# Nanobody variants against xanthine phosphoribosyltransferase

The starting design is a 117-residue nanobody that lies against xanthine phosphoribosyltransferase from Rhodospirillaceae, using its framework as well as its three binding loops, the CDRs. All structures and binding effects described here are computed rather than measured.

Target sequence: MTKDYTHSIYMPIPWEIFHRDTRMLAQRILAARDHFDGIIAIARGGLIPACIIARELDIRTVEAVSVASYDDRAQGQPRMLKGVDTDLVGDGDNWLVIDDLVDSGVTAGVVRTLLPKATIATVYAKPEGQATVDLFAVPVKSELWLLFPWDAELKPNEPLARNATASDLSD

Starting nanobody: QWQLVESGGGLVQAGGSLRLSCTASGFTLSTFNVGWYRQTAGNEREWVAFISTGDITKYADSVKGRFTISRDNAKNTVYLQMNSLKPEDTAVYYCAAVNISTQLLSWGQGTPVTVSS

In silico complex, binder last:
Amino acid sequence: MTKDYTHSIYMPIPWEIFHRDTRMLAQRILAARDHFDGIIAIARGGLIPACIIARELDIRTVEAVSVASYDDRAQGQPRMLKGVDTDLVGDGDNWLVIDDLVDSGVTAGVVRTLLPKATIATVYAKPEGQATVDLFAVPVKSELWLLFPWDAELKPNEPLARNATASDLSD
Amino acid sequence: QWQLVESGGGLVQAGGSLRLSCTASGFTLSTFNVGWYRQTAGNEREWVAFISTGDITKYADSVKGRFTISRDNAKNTVYLQMNSLKPEDTAVYYCAAVNISTQLLSWGQGTPVTVSS
């Protein structure tokens, strides 16, 4: 665990609330535009909401992009781990980019730089990042630590890999 | 070899102006989309502004109306004109460039800006 913000205010997001909020995002996307050639999920957090949005918008083509810190010496200098298929995606015209949350806007800004004509949407948005995206469903306060359903339903949990026991080898 | 170099940072009083430059050496910036970012100690980088190869621009809400991003392909440079500076604008400013064909992401080393009250 890196820096521990013991006074952070947690916002746990159950699956049913996440699904509702993601469907609200889908409704806002449809109100703004009725056609996209495909969806690009910002891995990792954008993968699940992208799946929901793809289903609700009846979009079959889903691509992914991954931006991460590669080198601690660069102090959070983002790096493109995985770009997009440029023949398929081009400059992002008629493509929809999905993430779970925009915080500082650095990741969305890098994706915007890569895909200037794409529509970027997030389920949740902190004030610092709202200008980097085109749409969001739910504004959240800067001090909140969001606990997504895949991280923890109501409180922080360790990944299952740290709790793994011997596999069932009963034979 | 391939570098982005930021310049134009420094000390300025609140209400003042600075123009930052992001100049590419070893490659031609005209095929790149460029963003400006800033960072204070202990915090993640914050996106500030963006310009595409087709001159589409966007700005963070905190700088709209005060900052202007522009491109001069003849000088292989992208500028950030920062007006009406506030102490909250104090940070190290970075530019980042993405080649839209190769998706190569390049960062400059940063230029510090200090806005005194």

Residues are numbered sequentially along each chain, not by an antibody scheme. The site centres on a target helix bearing Val106, Gly109, Val110, Arg112, Thr113 and Leu114. The nanobody's Asn33 and Tyr37 hydrogen-bond to its backbone, while Trp47, Phe50 and Val98 rest against it. Alongside, the nanobody's Gln103 and Trp107 reach target loops at Val84 and Pro78, respectively.

Each candidate changes the nanobody and is compared with the best design so far, initially the starting design.

## 1. What does leucine in place of Gln103 do?

Result: The change is predicted to be strongly deleterious. Gln103, in CDR3, lies against target Gly83, Val84, Thr86 and Leu114 and hydrogen-bonds to the Val84 backbone. The leucine candidate cannot be placed reliably on the target. Leucine has similar bulk but no amide, which suggests that this spot needs a polar group.

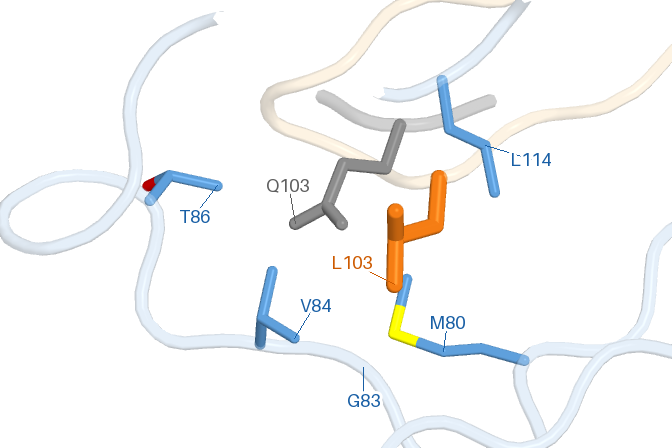
Leucine in place of Gln103 near target Val84, Thr86 and Leu114, with the old side chain gray, the new one orange and target residues blue. Only one of the repeated predictions is pictured each time, with dashes for its possible hydrogen bonds; the text goes by what most predictions agree on, which may be fewer bonds.

## 2. What about isoleucine in place of Gly35 and leucine in place of Phe50?

Result: This candidate is predicted to bind much more weakly. Gly35 in CDR1 only grazes target Thr113, while Phe50 in CDR2 rests on target Arg112 and Pro116. With both replaced, the binding arrangement is uncertain. Crowding at position 35 or lost packing at position 50 could be responsible, and the pair does not separate them.

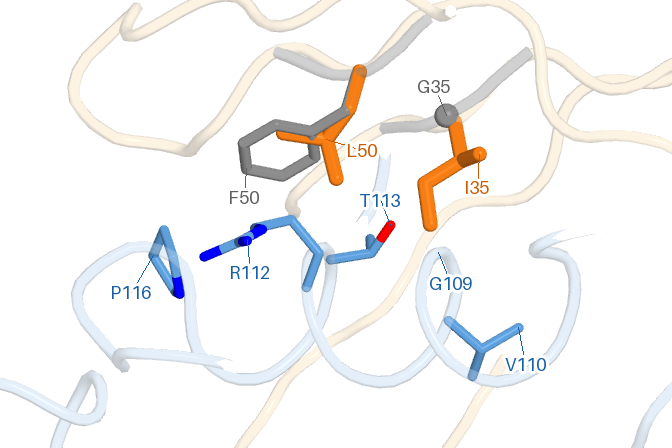
Isoleucine in place of Gly35 and leucine in place of Phe50, overlaid on the earlier pose near target Arg112, Thr113 and Pro116.

## 3. How does leucine in place of Phe50 fare alone?

Result: Alone, it is predicted to diminish binding sharply. No dependable pose emerges, so the new contacts are unknown. The shorter, branched leucine may fail to reach the surface that phenylalanine covers at target Arg112 and Pro116. This change could account for the previous result, although the effect of isoleucine at position 35 remains open.

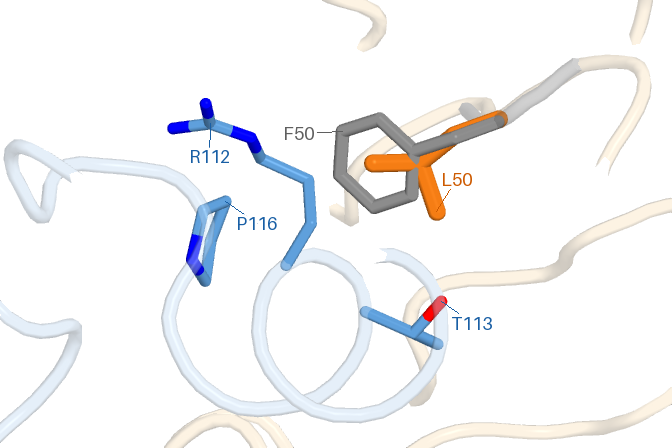
Leucine in place of Phe50, overlaid on the earlier pose beside target Arg112, Thr113 and Pro116.

## 4. What happens with arginine in place of Ile100 and glutamine in place of Thr102?

Result: Together they are predicted to be highly deleterious. In CDR3, Ile100 just brushes target Thr86, and Thr102 has no lasting target contact. The candidate has no reliable placement, and such sparse original contacts do not explain so large a loss. An effect on loop shape from either change is possible.

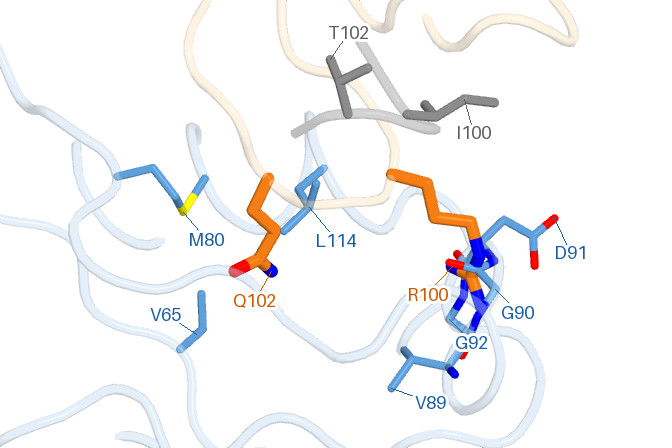
Arginine in place of Ile100 and glutamine in place of Thr102, overlaid on the earlier pose with target Val89, Asp91 and Leu114.

## 5. What does glycine in place of Gln103 do?

Result: Glycine is predicted to diminish binding greatly. It removes the side chain that fits between the target's Val84 loop and Leu114, and the modelled complex becomes uncertain. Since leucine also fares badly here, glutamine probably supplies a useful combination of packing and hydrogen bonding.

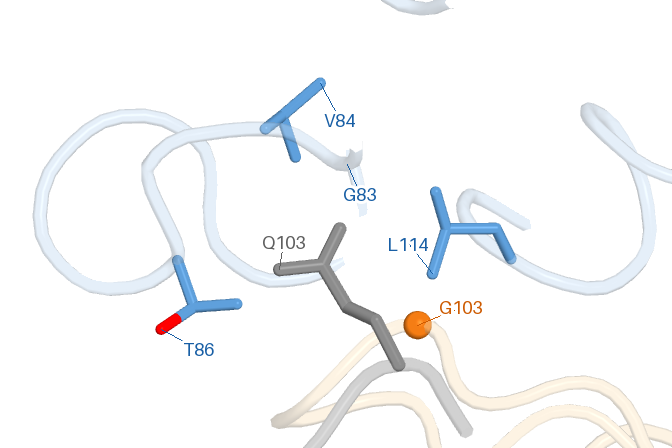
Glycine in place of Gln103, overlaid on the earlier pose near target Gly83, Val84, Thr86 and Leu114.

## 6. How does leucine in place of Ile100 compare?

Result: The candidate is predicted to bind more weakly, so the starting design stays. Ile100 has only a glancing contact with target Thr86, and the leucine version's position is unsettled. The contacts offer little explanation, though isoleucine's branch near the backbone may help shape CDR3.

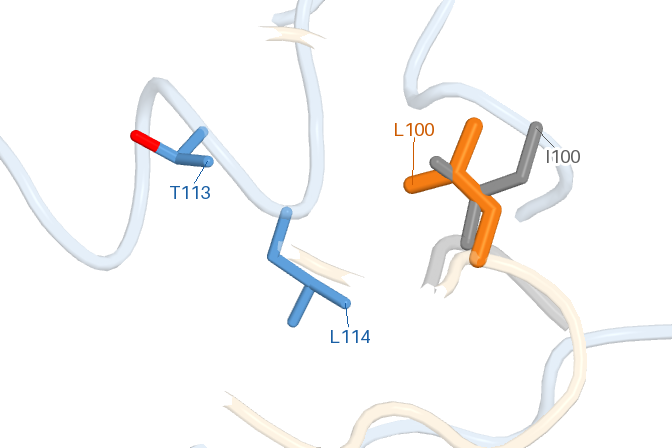
Leucine in place of Ile100, shown with target Thr113 and Leu114.

## 7. What about isoleucine in place of Val34 and phenylalanine in place of Leu105?

Result: The pair is predicted to boost binding, and both changes are carried forward. Position 34 in CDR1 hardly meets target Thr113 before or after. In CDR3, Leu105 lies against target Arg79, whereas Phe105 settles on Val110 and Thr113 of the target helix. A broad ring plausibly suits their methyl groups, but neither change is tested alone, so the gain belongs to the pair.

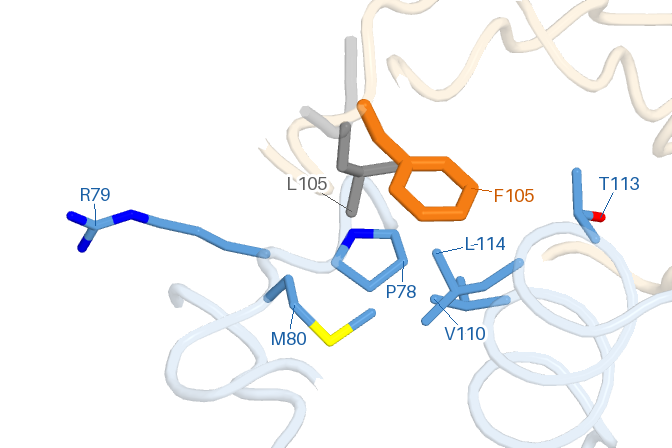
Phenylalanine in place of Leu105 near target Arg79, Met80, Val110 and Thr113.

## 8. What follows from isoleucine in place of Val98 and leucine in place of Phe105?

Result: These changes are predicted to be severely deleterious. Val98 in CDR3 sits against target Thr113 and Leu114, while Phe105 covers target Val110 and Thr113. The altered nanobody finds no convincing pose. The larger isoleucine may crowd the helix, removing the ring may leave a gap, or both may matter.

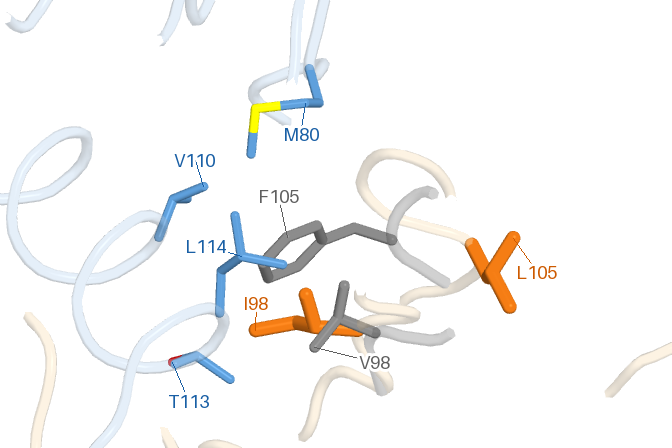
Isoleucine in place of Val98 and leucine in place of Phe105, overlaid on the earlier pose near target Val110, Thr113 and Leu114.

## 9. What does serine in place of Ile56 do?

Result: Serine is predicted to diminish binding. In the best design so far, Ile56 of CDR2 leans on target Lys117, whereas serine keeps no consistent contact. Lysine has a long hydrocarbon stem beneath its charge, and a small polar side chain is probably a poor partner for that surface.

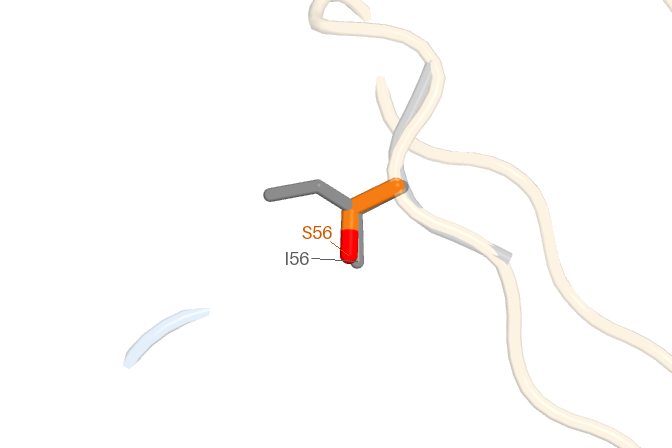
Serine in place of Ile56, with the earlier nanobody overlaid on the new pose.

## 10. How does aspartate in place of Asn33 fare?

Result: This nanobody is predicted to bind far more weakly. Asn33 in CDR1 touches target Thr113 and hydrogen-bonds to its backbone, but no trustworthy arrangement appears with aspartate. The two side chains have nearly the same shape, so the likely cause is the lost amide donor or a negative charge near backbone oxygens.

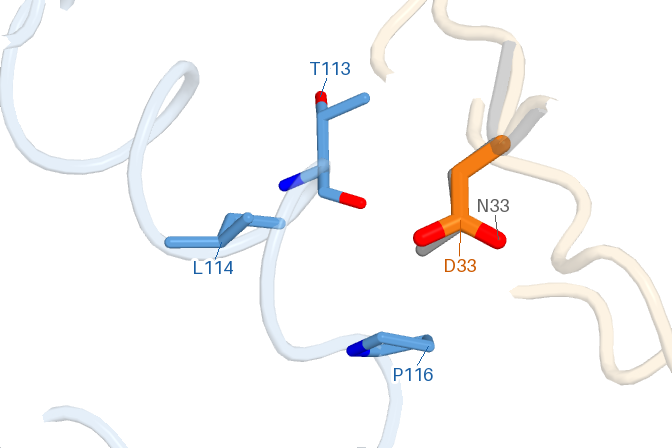
Aspartate in place of Asn33, overlaid on the earlier pose beside target Thr113, Leu114 and Pro116.

## 11. What happens with tryptophan in place of Lys58?

Result: Tryptophan is predicted to be strongly deleterious. Lys58 in CDR2 forms a salt bridge with target Asp134, although it also sits near the positive target Arg112. The candidate's placement is uncertain. Any relief from repulsion seems to be outweighed by losing the salt bridge or having to accommodate a bulky ring.

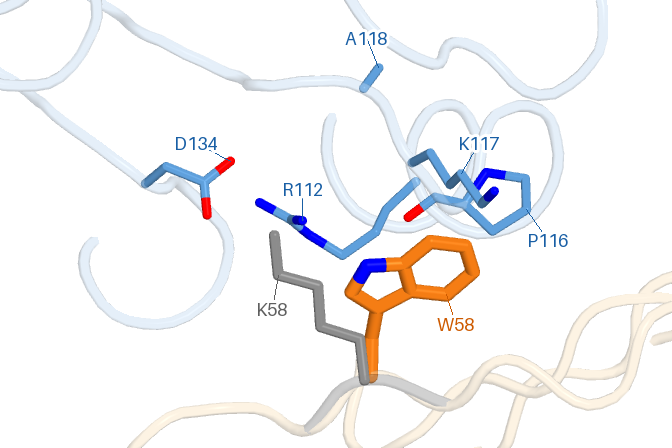
Tryptophan in place of Lys58, overlaid on the earlier pose near target Arg112, Pro116 and Asp134.

## 12. How does leucine in place of Ile34 compare?

Result: With leucine, the nanobody is predicted to bind more weakly. Both residues only skim target Thr113, so direct contacts do not explain the difference. Packing within the nanobody beneath CDR1 may play a part.

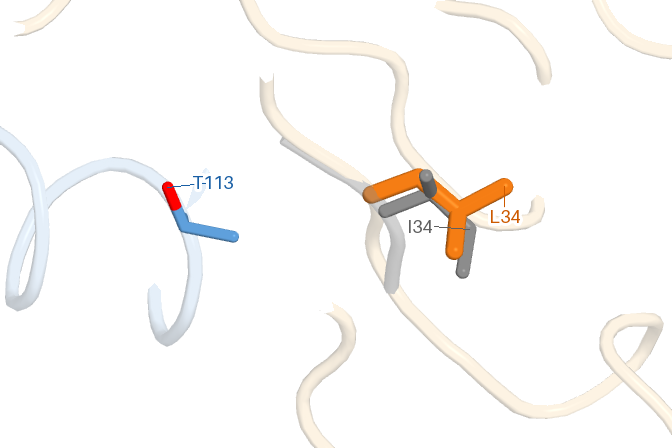
Leucine in place of Ile34, shown with target Thr113.

## 13. What about tyrosine in place of Lys58?

Result: Tyrosine is predicted to diminish binding greatly. Its hydroxyl can form hydrogen bonds but cannot reproduce lysine's charge pairing with target Asp134, and no reliable complex emerges. The two aromatic replacements together suggest that a flexible, positive side chain suits this position, even beside target Arg112.

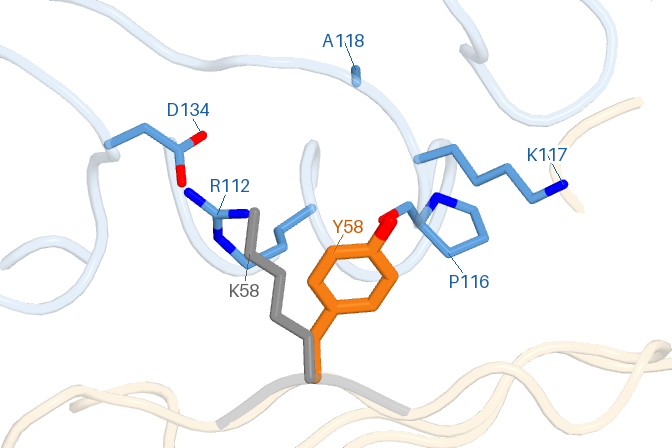
Tyrosine in place of Lys58, overlaid on the earlier pose near target Arg112, Pro116 and Asp134.

## 14. What does glycine in place of Gln103 do with Ile34 and Phe105 present?

Result: It is again predicted to be highly deleterious. Gln103 here contacts target Gly83, Thr86 and Leu114 and retains its hydrogen bond to the target's Val84 backbone. Glycine leaves the pose in doubt. The changes at positions 34 and 105 apparently cannot compensate for losing this anchor.

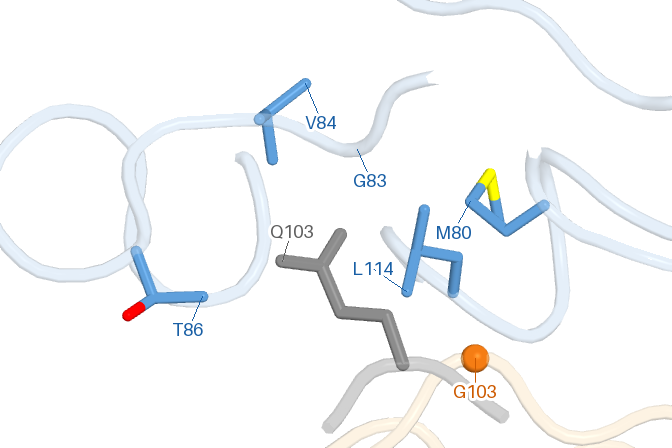
Glycine in place of Gln103 near target Gly83, Val84, Thr86 and Leu114.

## 15. How does leucine in place of Ile56 fare?

Result: Leucine is predicted to be beneficial and is carried forward. It keeps the contact with target Lys117 and also reaches target Pro116. Elsewhere, framework Glu44 gains packing against target Val106. Taken with the serine result, this suggests that position 56 needs nonpolar bulk, with leucine's shape better matched to the proline ring.

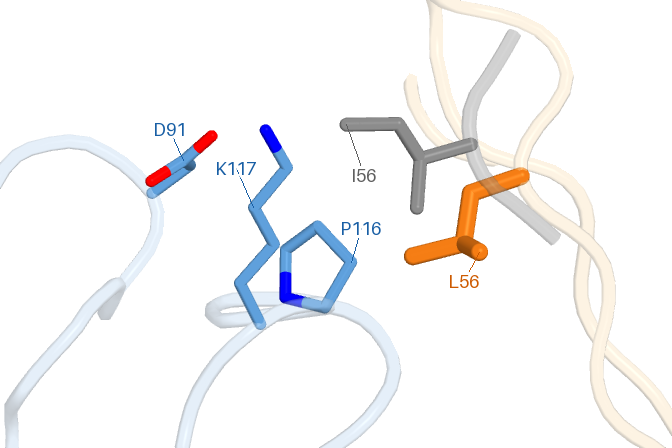
Leucine in place of Ile56, shown with target Asp91, Pro116 and Lys117.

## 16. What happens with methionine in place of Phe50?

Result: This candidate is predicted to bind much more tightly and becomes the best design so far. Phe50 rests on target Arg112 and Pro116, whereas Met50 lies against Thr113 and Pro116. The nanobody's Lys58 gains a hydrogen bond to the target's Pro116 backbone, while its Ser52 loses packing on that proline.

Leucine fares badly here in the starting design, so simply removing the ring is unlikely to explain the gain. Methionine's long, unbranched chain may combine reach with the flexibility to fit the end of the helix.

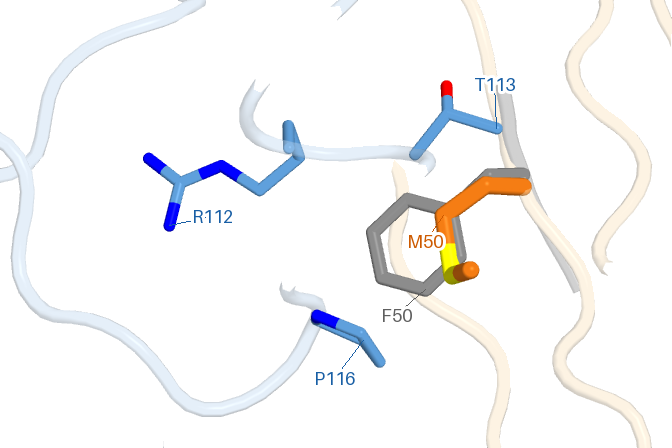
Methionine in place of Phe50 beside target Arg112, Thr113 and Pro116.

## 17. What does leucine in place of Ile34 do with Met50 and Leu56 present?

Result: The change is predicted to be roughly neutral, and Ile34 stays. Contact with target Thr113 remains marginal with either residue. The same change is unfavorable in candidate 12, so its effect seems to depend on the surrounding design in a way the contacts do not reveal.

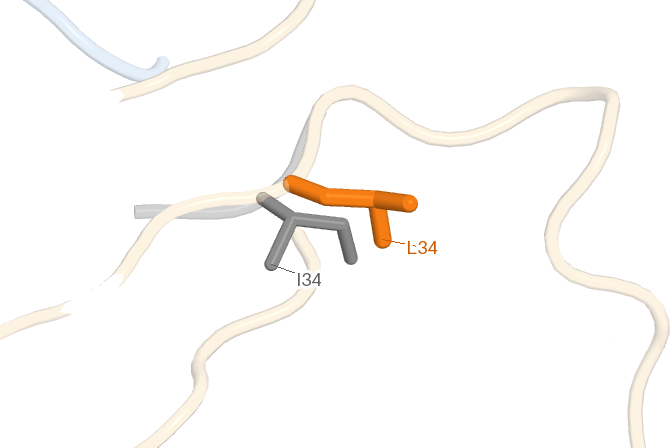
Leucine in place of the nanobody's Ile34.

## The final design and what this target favors

The best design overall is candidate 16, which differs from the start by Ile34, Met50, Leu56 and Phe105. It is predicted to bind far more tightly than the starting design, and its interface is modelled with confidence.

Final nanobody: QWQLVESGGGLVQAGGSLRLSCTASGFTLSTFNIGWYRQTAGNEREWVAMISTGDLTKYADSVKGRFTISRDNAKNTVYLQMNSLKPEDTAVYYCAAVNISTQLFSWGQGTPVTVSS

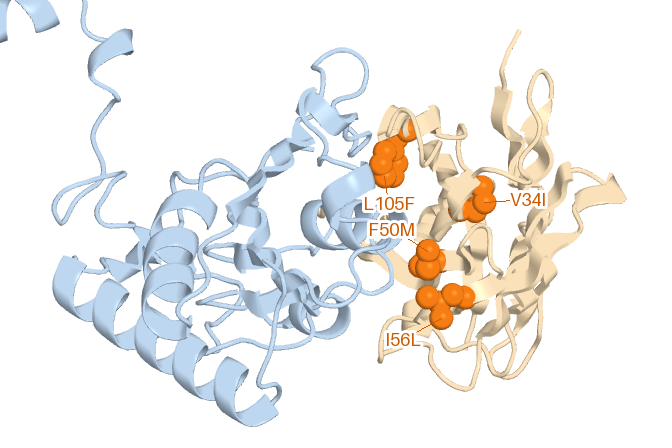
The whole final complex, with the target pale blue, the nanobody pale orange and side chains that differ from the start as orange spheres.

The predictions favor well-fitted nonpolar side chains around the target helix and the loop after it. On the nanobody, that means flexible methionine at position 50 against target Thr113 and Pro116, and leucine at 56 against target Pro116 and Lys117. The nanobody's Val98 and Phe105 cover the neighbouring helix surface, though their support comes only from paired changes.

The favored polar anchors engage the target's backbone: Asn33 bonds to target Thr113, Gln103 to target Val84, and Lys58 to target Pro116. Framework Tyr37, Gln39, Glu44 and Trp107 add hydrogen bonds and Trp47 adds packing, but no candidate tests them.

The predictions argue against leucine or glycine at nanobody position 103, aspartate at 33, aromatic rings at 58, leucine at 50 and serine at 56. They also favor keeping isoleucine at 34 and 100, where even a close substitute can weaken predicted binding despite little direct contact with the target.